Q: The target is an RES domain-containing protein, and the binder is a 63-residue minibinder.

Target sequence: MPRQAFFGKPTDGLTPGGAHISVYLVPVFQRRLVVFDVAARQARGRWLPWDVMDFRGNPYETAAALADDWCGGAISSLTIADVMSFPFEGGGWELAIVFRAELTALPPGDDARSPFVFSEGEYDAIGRFDPVDIERWVLGSAAVPAPAETPPPEGPRLVF

Starting design: RRELAPSDDDLRFMVEQAARHAPPELREQGYDTPAERAAAIARLFGEAGIMTPEQVDRYLASR

Backbone model:
């Protein structure tokens, strides 16, 4: 599948550009996580708002555009919550810049994207993101994540 | 401020979070240590325009 935007690669032999930068939005309304049930067949499922960042794009502008498109533009703050790294299908890798968005109103939704609002303190995995990461991001404006004082364990999964 | 661009502290946080949370698949692409992954990510941000060349150089020199 063709990529819409990418930039130089960290390694040869992978897909052109080597990596995509994507932006994800973690919408939070009154301490409740808001996600979207997407109906489109090839993308059906429960998602955070996201898009691939354009080459030489601005991640803050990308996040704001996601808030406009998915959440009706009703935000009071955008903050960088995390950056995750994943293998990209077909080779290469993805850098996902995660923004926490404080919403001032629930998103309106439509037939293609239906908002789903979790109860406070209740979270599931959303796409490739684990519930532990989701919870940390929903709560993240209250405290800076403190990576372990010890070196992270070498290992298969990122854990805290 | 944040509406315009990430600060230097934001950029360091972003690079280091990506390196820390990187899946093992990045090792298969030649990024065997967290430091190598951070350097690759900083250069990637430079190519993407998230970091200026001076910011990339400054980050790489400081590690």
């Amino acid at each position: 599948m063709p990529r819409q935007a990418f930039f130089g690669k960290p390694t040869d032999g992978l897909t052109p550009g080597g990596a995509h930068i994507s932006v994800y939005l973690v919408p939070v309304f009154q301490r409740r996580l808001v996600v979207f049930d997407v109906a489109a067949r090839q993308a059906r499922g429960r998602w955070l708002p996201w898009d691939v960042m354009d080459f030489r794009g601005n991640p803050y502008e990308t996040a704001a555009a996601l808030a406009d498109d998915w959440c009706g533009g009703a935000i009071s703050s955008l903050t960088i919550a995390d950056v995750m790294s994943f293998p990209f299908e077909g080779g290469g890798w993805e850098l996902a810049i995660v923004f926490r968005a404080e919403l001032t109103a629930l998103p309106p939704g439509d037939d293609a994207r239906s908002p789903f609002v979790f109860s406070e303190g209740e979270y599931d995995a959303i796409g490739r993101f684990d519930p532990v990461d989701i919870e940390r991001w929903v709560l993240g404006s209250a405290a800076v994540p403190a990576p372990a004082e010890t070196p992270p364990p070498e290992g298969p999964r990122l854990v805290f | 401020r944040r509406e315009l661009a990430p600060s230097d502290d934001d950029l360091r946080f972003m690079v280091e979070q990506a390196a820390r949370h990187a899946p093992p698949e990045l090792r298969e692409q030649g990024y065997d240590t967290p430091a190598e992954r951070a350097a690759a990510i900083a250069r990637l941000f430079g190519e993407a325009g998230i970091m200026t060349p001076e910011q990339v150089d400054r980050y790489l020199a400081s590690r």

How does this design sit on the target?

A: All structures and binding outcomes here are computed predictions, not experimental measurements. The binder's first helix lies along a target strand, with F13, M14, Q17, A18 and H21 covering target I80 through M84. From the second helix, I41, L44 and F45 meet a hydrophobic surface that includes target W93 and L95. Binder P6 and D10 engage target Y60, while binder I50 rests against target I21 and M53. Backbone hydrogen bonds join binder L4 to target N58 and binder A48 to target R56.

Q: In round 1, would ordering D10->E give me a better binder than I have now?

A: Yes, a far better one by prediction. On the first helix, aspartate hydrogen-bonds to target Y60 and touches target I80. Glutamate keeps both contacts and also packs against Y60, while the pose shifts to bring binder P6 onto I80. The extra methylene probably lets the side chain lie along the ring without giving up its hydrogen bond. E10 is carried forward.

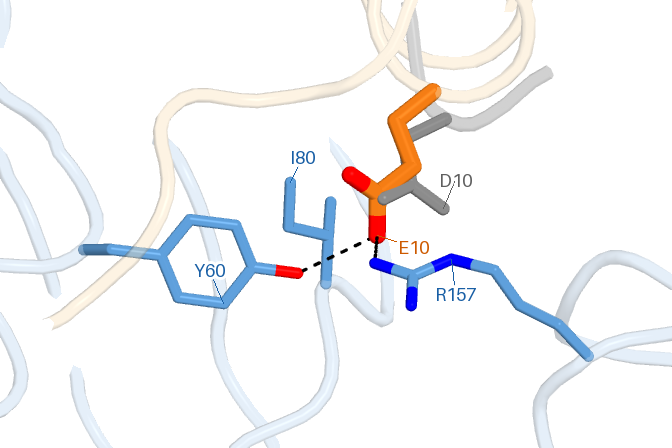
D10->E beside target Y60, I80 and R157, with the old side chain gray, the new one orange and target residues blue. Only one of the repeated predictions is pictured each time, with dashes for its possible hydrogen bonds; the text counts only contacts that most of the models share.

Q: Suppose someone swaps in D9->A for round 2. Is that an upgrade?

A: No, the prediction is more of a wash. The pose shifts, but neither side chain at this first-helix position keeps in contact with the target. D9 stays.

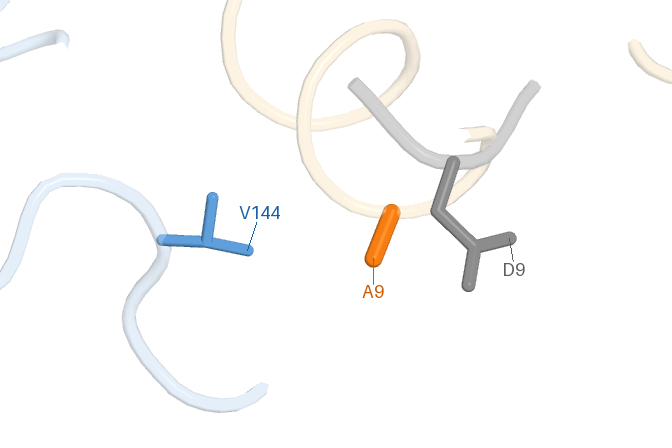
D9->A, shown with target V144.

Q: Would round 3, with E25->H, Q29->L and L44->I, hurt the binder's grip?

A: No, it is predicted to improve it. Late in the first helix, E25 only grazes target P87, whereas histidine packs against F86, P87 and W93. Q29 brushes target P2 and R3, whereas leucine settles on target L14. On the second helix, position 44 trades target A19 and L95 for L14 and W93.

The shifted pose takes binder P23 off target S85 and binder F45 off target L95. Replacing flexible polar side chains with a ring and a leucine plausibly suits this nonpolar patch, though no single mutation can be credited. All three join the best design so far.

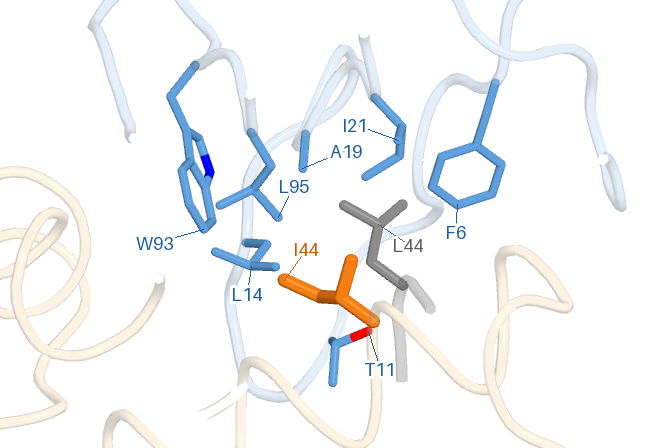
L44->I among target L14, A19, I21, W93 and L95.

Q: For round 4, estimate whether L4->F, D8->E and R63->L together improve, impair or maintain binding.

A: They likely impair it, according to the prediction. In the binder's opening loop, L4 touches target Y60 and makes a backbone hydrogen bond to target N58. Phenylalanine keeps only the Y60 contact, and positions 8 and 63 have no lasting contacts before or after. Some packing is gained elsewhere, apparently too little to compensate, and none of the three is kept.

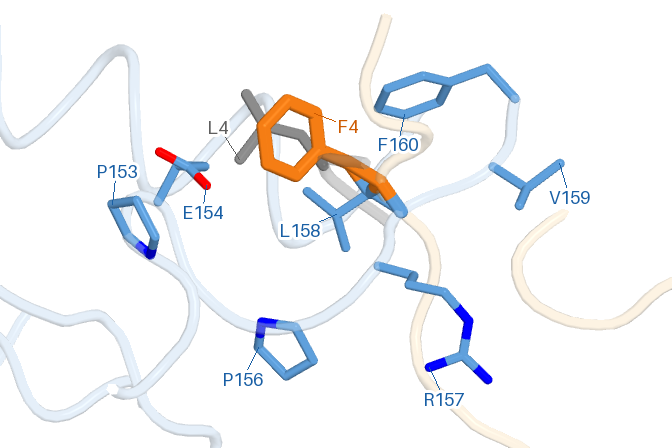
L4->F with target P153, E154 and P156 through F160.

Q: Does round 5, with E10->R, I44->L and E47->D, make the binder stick better?

A: No, predicted binding is far worse, and the variant cannot be placed reliably. In the best design so far, E10 hydrogen-bonds to target Y60, I44 touches target L14 and W93, and E47 forms a salt bridge with target K9. Reversing one charge or shortening the bridging side chain could hurt, but this round cannot separate the causes.

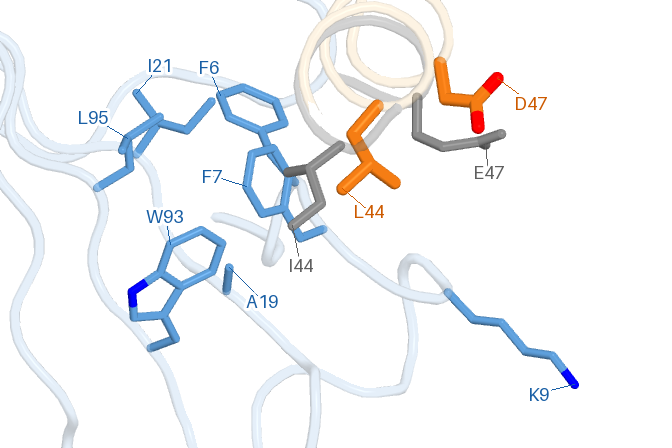
I44->L and E47->D with target F7, K9, W93 and L95.

Q: My claim for round 6 is that the variant with L4->F and P6->L binds about as well as the best design so far. True or false?

A: False; it is predicted to bind worse. F4 retains the backbone bond to target N58 and touches target Y60, E61 and A64. L6 keeps proline's contacts with target P59 and Y60 but loses I80. The wider contact at position 4 does not translate into a better design.

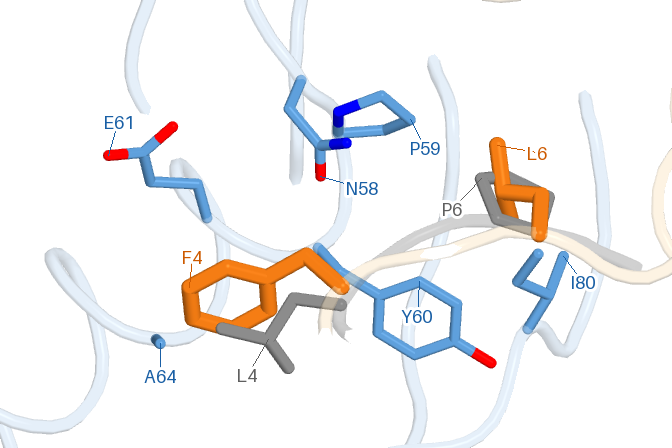
L4->F and P6->L near target N58, P59, Y60, E61, A64 and I80.

Q: Would ordering L4->F with S7->T in round 7 give me a better binder?

A: No, a far worse one is predicted, with no dependable pose. S7 has no regular target partner, so suspicion falls more on replacing L4, which holds this loop against target N58 and Y60.

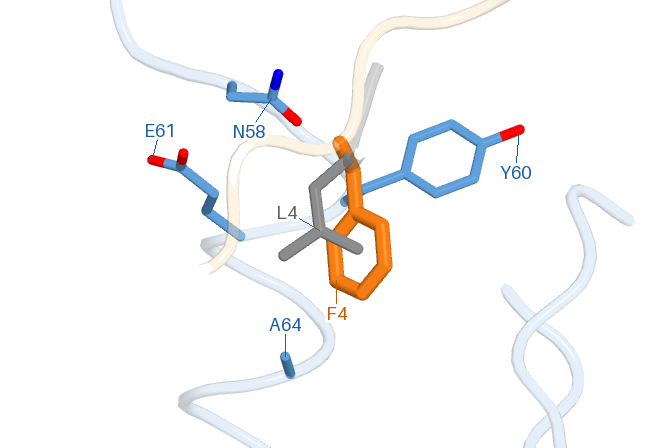
L4->F with target N58, Y60, E61 and A64.

Q: Suppose round 8 swaps in E10->R alone. Is that an upgrade?

A: No, a large predicted downgrade, and no trustworthy pose emerges. Glutamate can accept a hydrogen bond from target Y60 while fitting against that ring and I80. Arginine is longer, positive and a hydrogen-bond donor, so it probably cannot fill the role. This mutation alone could account for round 5.

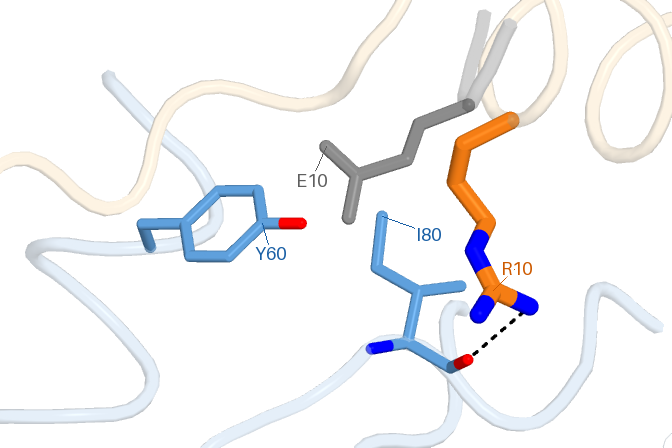
E10->R beside target Y60 and I80.

Q: Would L4->F with R63->L hurt the grip in round 9?

A: Yes, it sharply weakens modelled binding. F4 touches target Y60 but loses the bond to N58, and position 63 stays off the interface. Binder A48 gains target F7, yet binder P6 and E10 both leave target I80, suggesting that the loop change unsettles its neighbours.

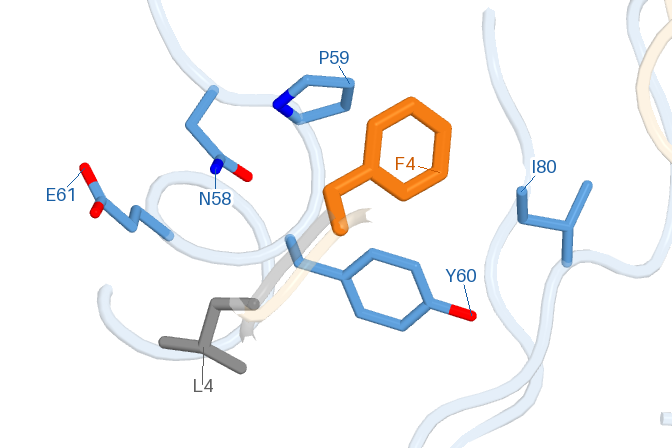
L4->F with target N58, P59, Y60, E61 and I80.

Q: For round 10, estimate whether L4->F by itself improves, impairs or maintains binding.

A: It likely impairs it, by a wide predicted margin. Leucine's contacts with target N58 and Y60 give way to a complex too uncertain to read. This isolates the mutation as harmful, perhaps because a rigid ring fits here less easily than leucine.

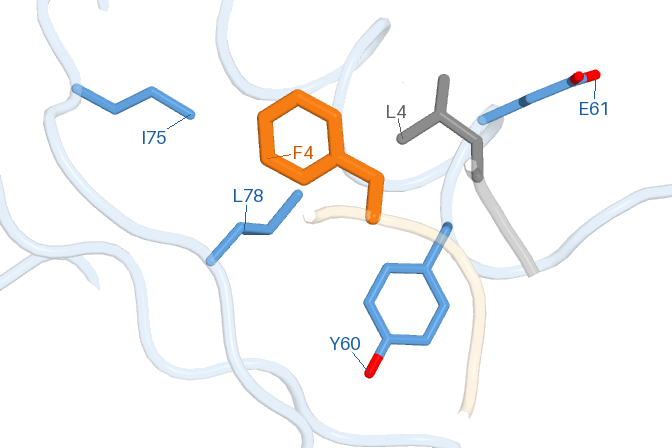
L4->F with target Y60, E61, I75 and L78.

Q: Does Q55->D make the binder stick better in round 11?

A: No, predicted binding stays roughly where it is. This third-helix position holds no target contact as either an amide or an acid. Q55 stays.

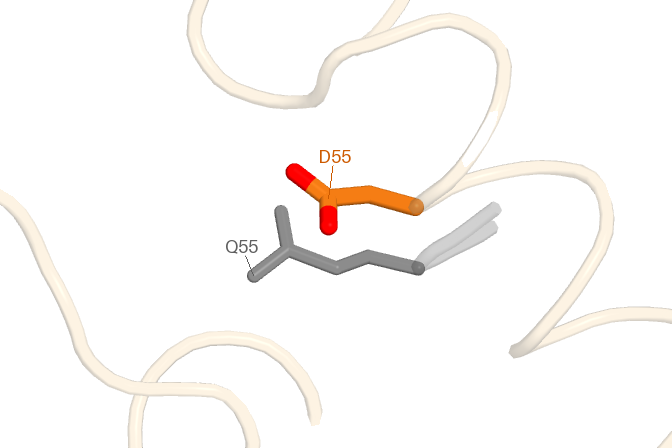
Q55->D, with no target residue near enough to draw.

Q: In round 12, L4->F with D9->A binds about as well as the best design so far. True or false?

A: False; computed binding is far worse. The pose shifts, but F4 keeps both the bond to target N58 and the contact with Y60, and position 9 remains unengaged. These contacts do not explain the drop, so losing the N58 bond cannot be the whole problem with phenylalanine.

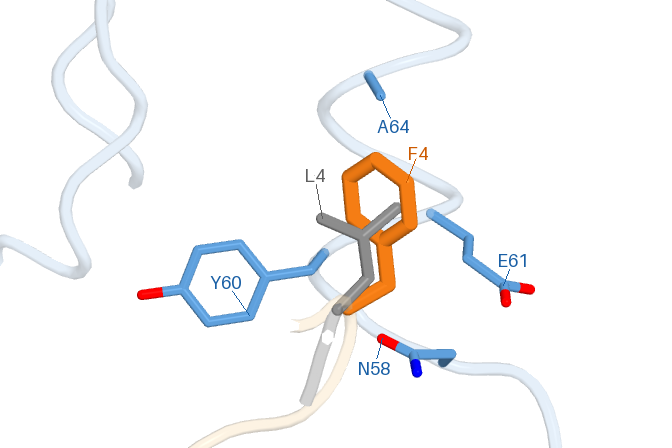
L4->F beside target N58, Y60, E61 and A64.

Q: Would ordering P6->L with P23->E in round 13 give me a better binder?

A: Yes, a better one is predicted. In the opening loop, leucine keeps target P59 and Y60 while giving up I80. Position 23, in the first helix, has no persistent contact either way. As the pose shifts, binder H25 leaves target P87 and gains a hydrogen bond to target W93. Removing the prolines may let the backbone settle differently, but neither mutation is tested alone. Both enter the best design so far.

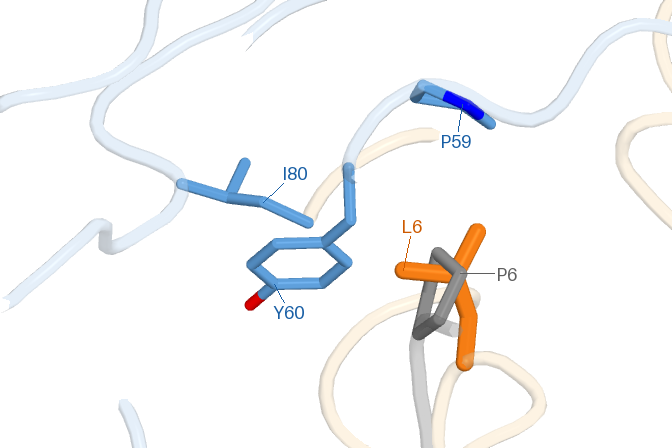
P6->L with target P59, Y60 and I80, the unmutated binder laid onto the variant's pose.

Q: Suppose round 14 swaps in L6->F, E16->F and L29->F. Is that an upgrade?

A: No, a predicted downgrade. F6 adds target F99 to P59 and Y60, previously unengaged position 16 reaches target P152 and G155, and position 29 moves from target Q4 and A5 to G17. Binder E47 gains a backbone bond to target R56, but E10 stops packing against Y60. The bulky rings may win peripheral contacts at the expense of that fit.

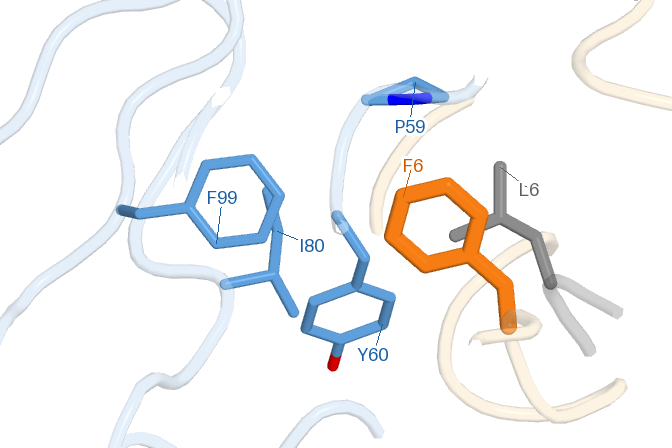
L6->F among target P59, Y60, I80 and F99.

Q: Would D9->A with Q55->D hurt the grip in round 15?

A: No, binding is expected to hold steady. The pose moves, but neither position engages the target before or after, consistent with their separate rounds. Neither mutation is kept.

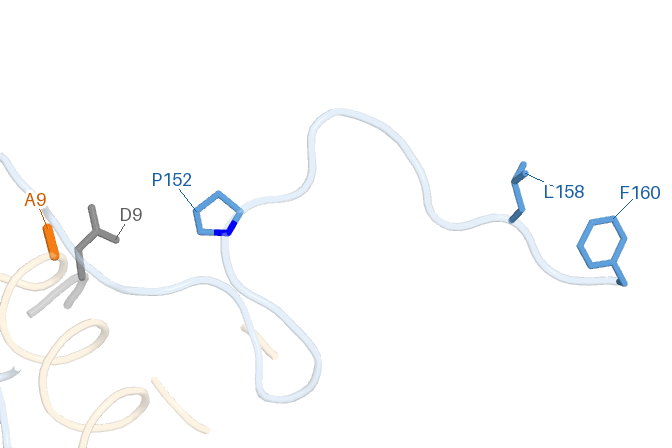
D9->A with target P152, L158 and F160.

Q: For round 16, estimate whether E16->G with F45->D improves, impairs or maintains binding.

A: It likely impairs it severely, and the prediction yields no credible pose. E16 has no stable contact and F45 only skims target L95, so direct contacts explain little. Glycine may loosen the first helix, and aspartate may put a charge where the second needs hydrophobic packing.

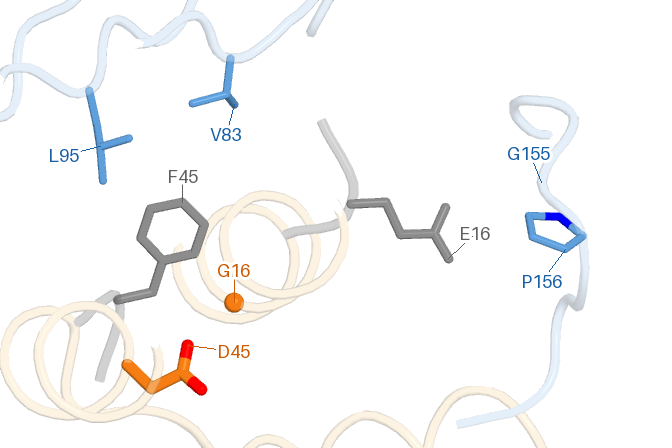
F45->D and E16->G with target V83, L95, G155 and P156, the variant laid onto the earlier design's pose.

Q: Does round 17, with L11->F, R12->I and M14->F, make the binder stick better?

A: No, modelled binding is much worse, and the placement is uncertain. Of these first-helix residues, only M14 consistently meets the target, nestling against I80, V83 and I97. A ring may not fit where flexible methionine does, although the other mutations could contribute.

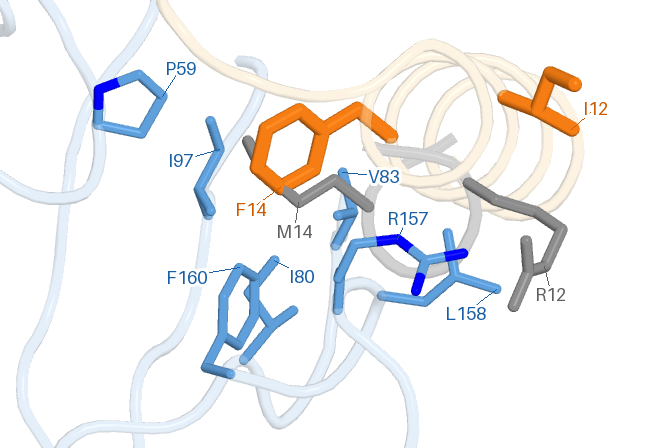
M14->F and R12->I with target P59, I80, V83, I97 and R157.

Q: In round 18, D9->A with R63->L binds about as well as the best design so far. True or false?

A: True, about equally by prediction. Neither the helix position nor the chain's last residue holds onto the target in either form. Binder I44 picks up target A19 without evident benefit, and the best design so far is unchanged.

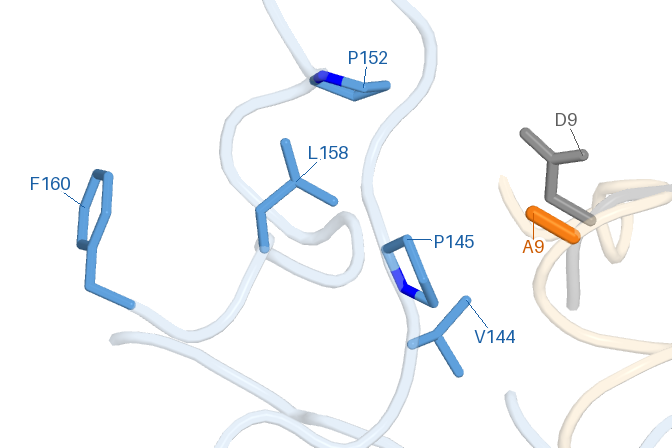
D9->A with target V144, P145, P152, L158 and F160.

Q: Would ordering R12->M, F13->L and I50->V in round 19 give me a better binder?

A: No, a far worse one is predicted. Position 12 stays unengaged, position 13 leaves target I80 and A81 for V144, and loop position 50 keeps target M53 and P59 but loses I21. Binder A48 gains a backbone bond to target G57, but L6 loses target P59 and E10 loses both its bond and its packing with Y60. The smaller side chains at 13 and 50 may let the binder slip, though their effects cannot be separated.

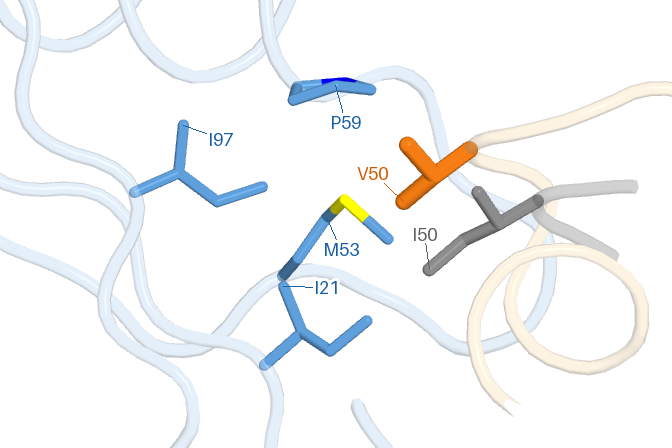
I50->V among target I21, M53, P59 and I97.

Q: Which design comes out best overall?

A: The one from round 13, carrying P6->L, D10->E, P23->E, E25->H, Q29->L and L44->I. It is predicted to bind far better than the start, with a confidently modelled interface.

Final design: RRELALSDDELRFMVEQAARHAEPHLRELGYDTPAERAAAIARIFGEAGIMTPEQVDRYLASR

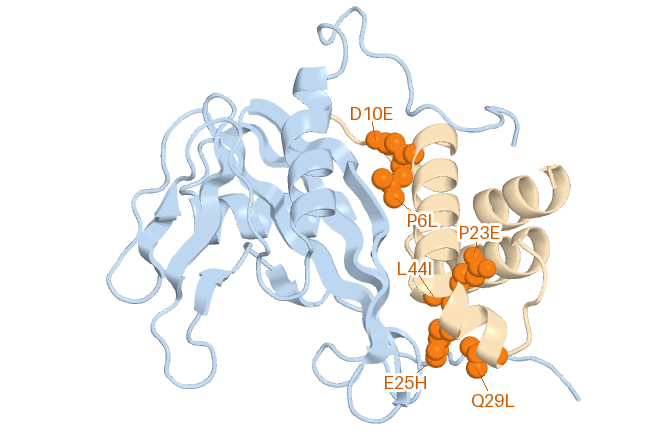
The whole final complex, with the target pale blue, the binder pale orange and side chains that differ from the start as orange spheres.

Q: What does this target want from a binder?

A: Most clearly, the predictions favor glutamate at binder position 10, hydrogen-bonded to target Y60 and packed against Y60 and I80, with L6 alongside. Along the target strand, they favor hydrophobic F13, M14 and A18 over I80, A81 and V83, with polar Q17 and H21 bonding to target D82. Around target W93, the favored design offers a hydrogen-bonding ring at H25 and aliphatic A22, I41 and I44. Binder I50 covers target I21, M53 and P59, while the A48 backbone pairs with target R56. Most of these preferences rest on contacts or grouped mutations.

The predictions argue directly against arginine at binder position 10 and phenylalanine at 4, even though L4 has no steady contact in the final complex. More tentatively, they disfavor adding rings at 6, 14 and 29, shrinking 13 and 50, or charging 45. The mutations tried at 9, 55 and 63, which lack lasting target contacts, offer no predicted gain.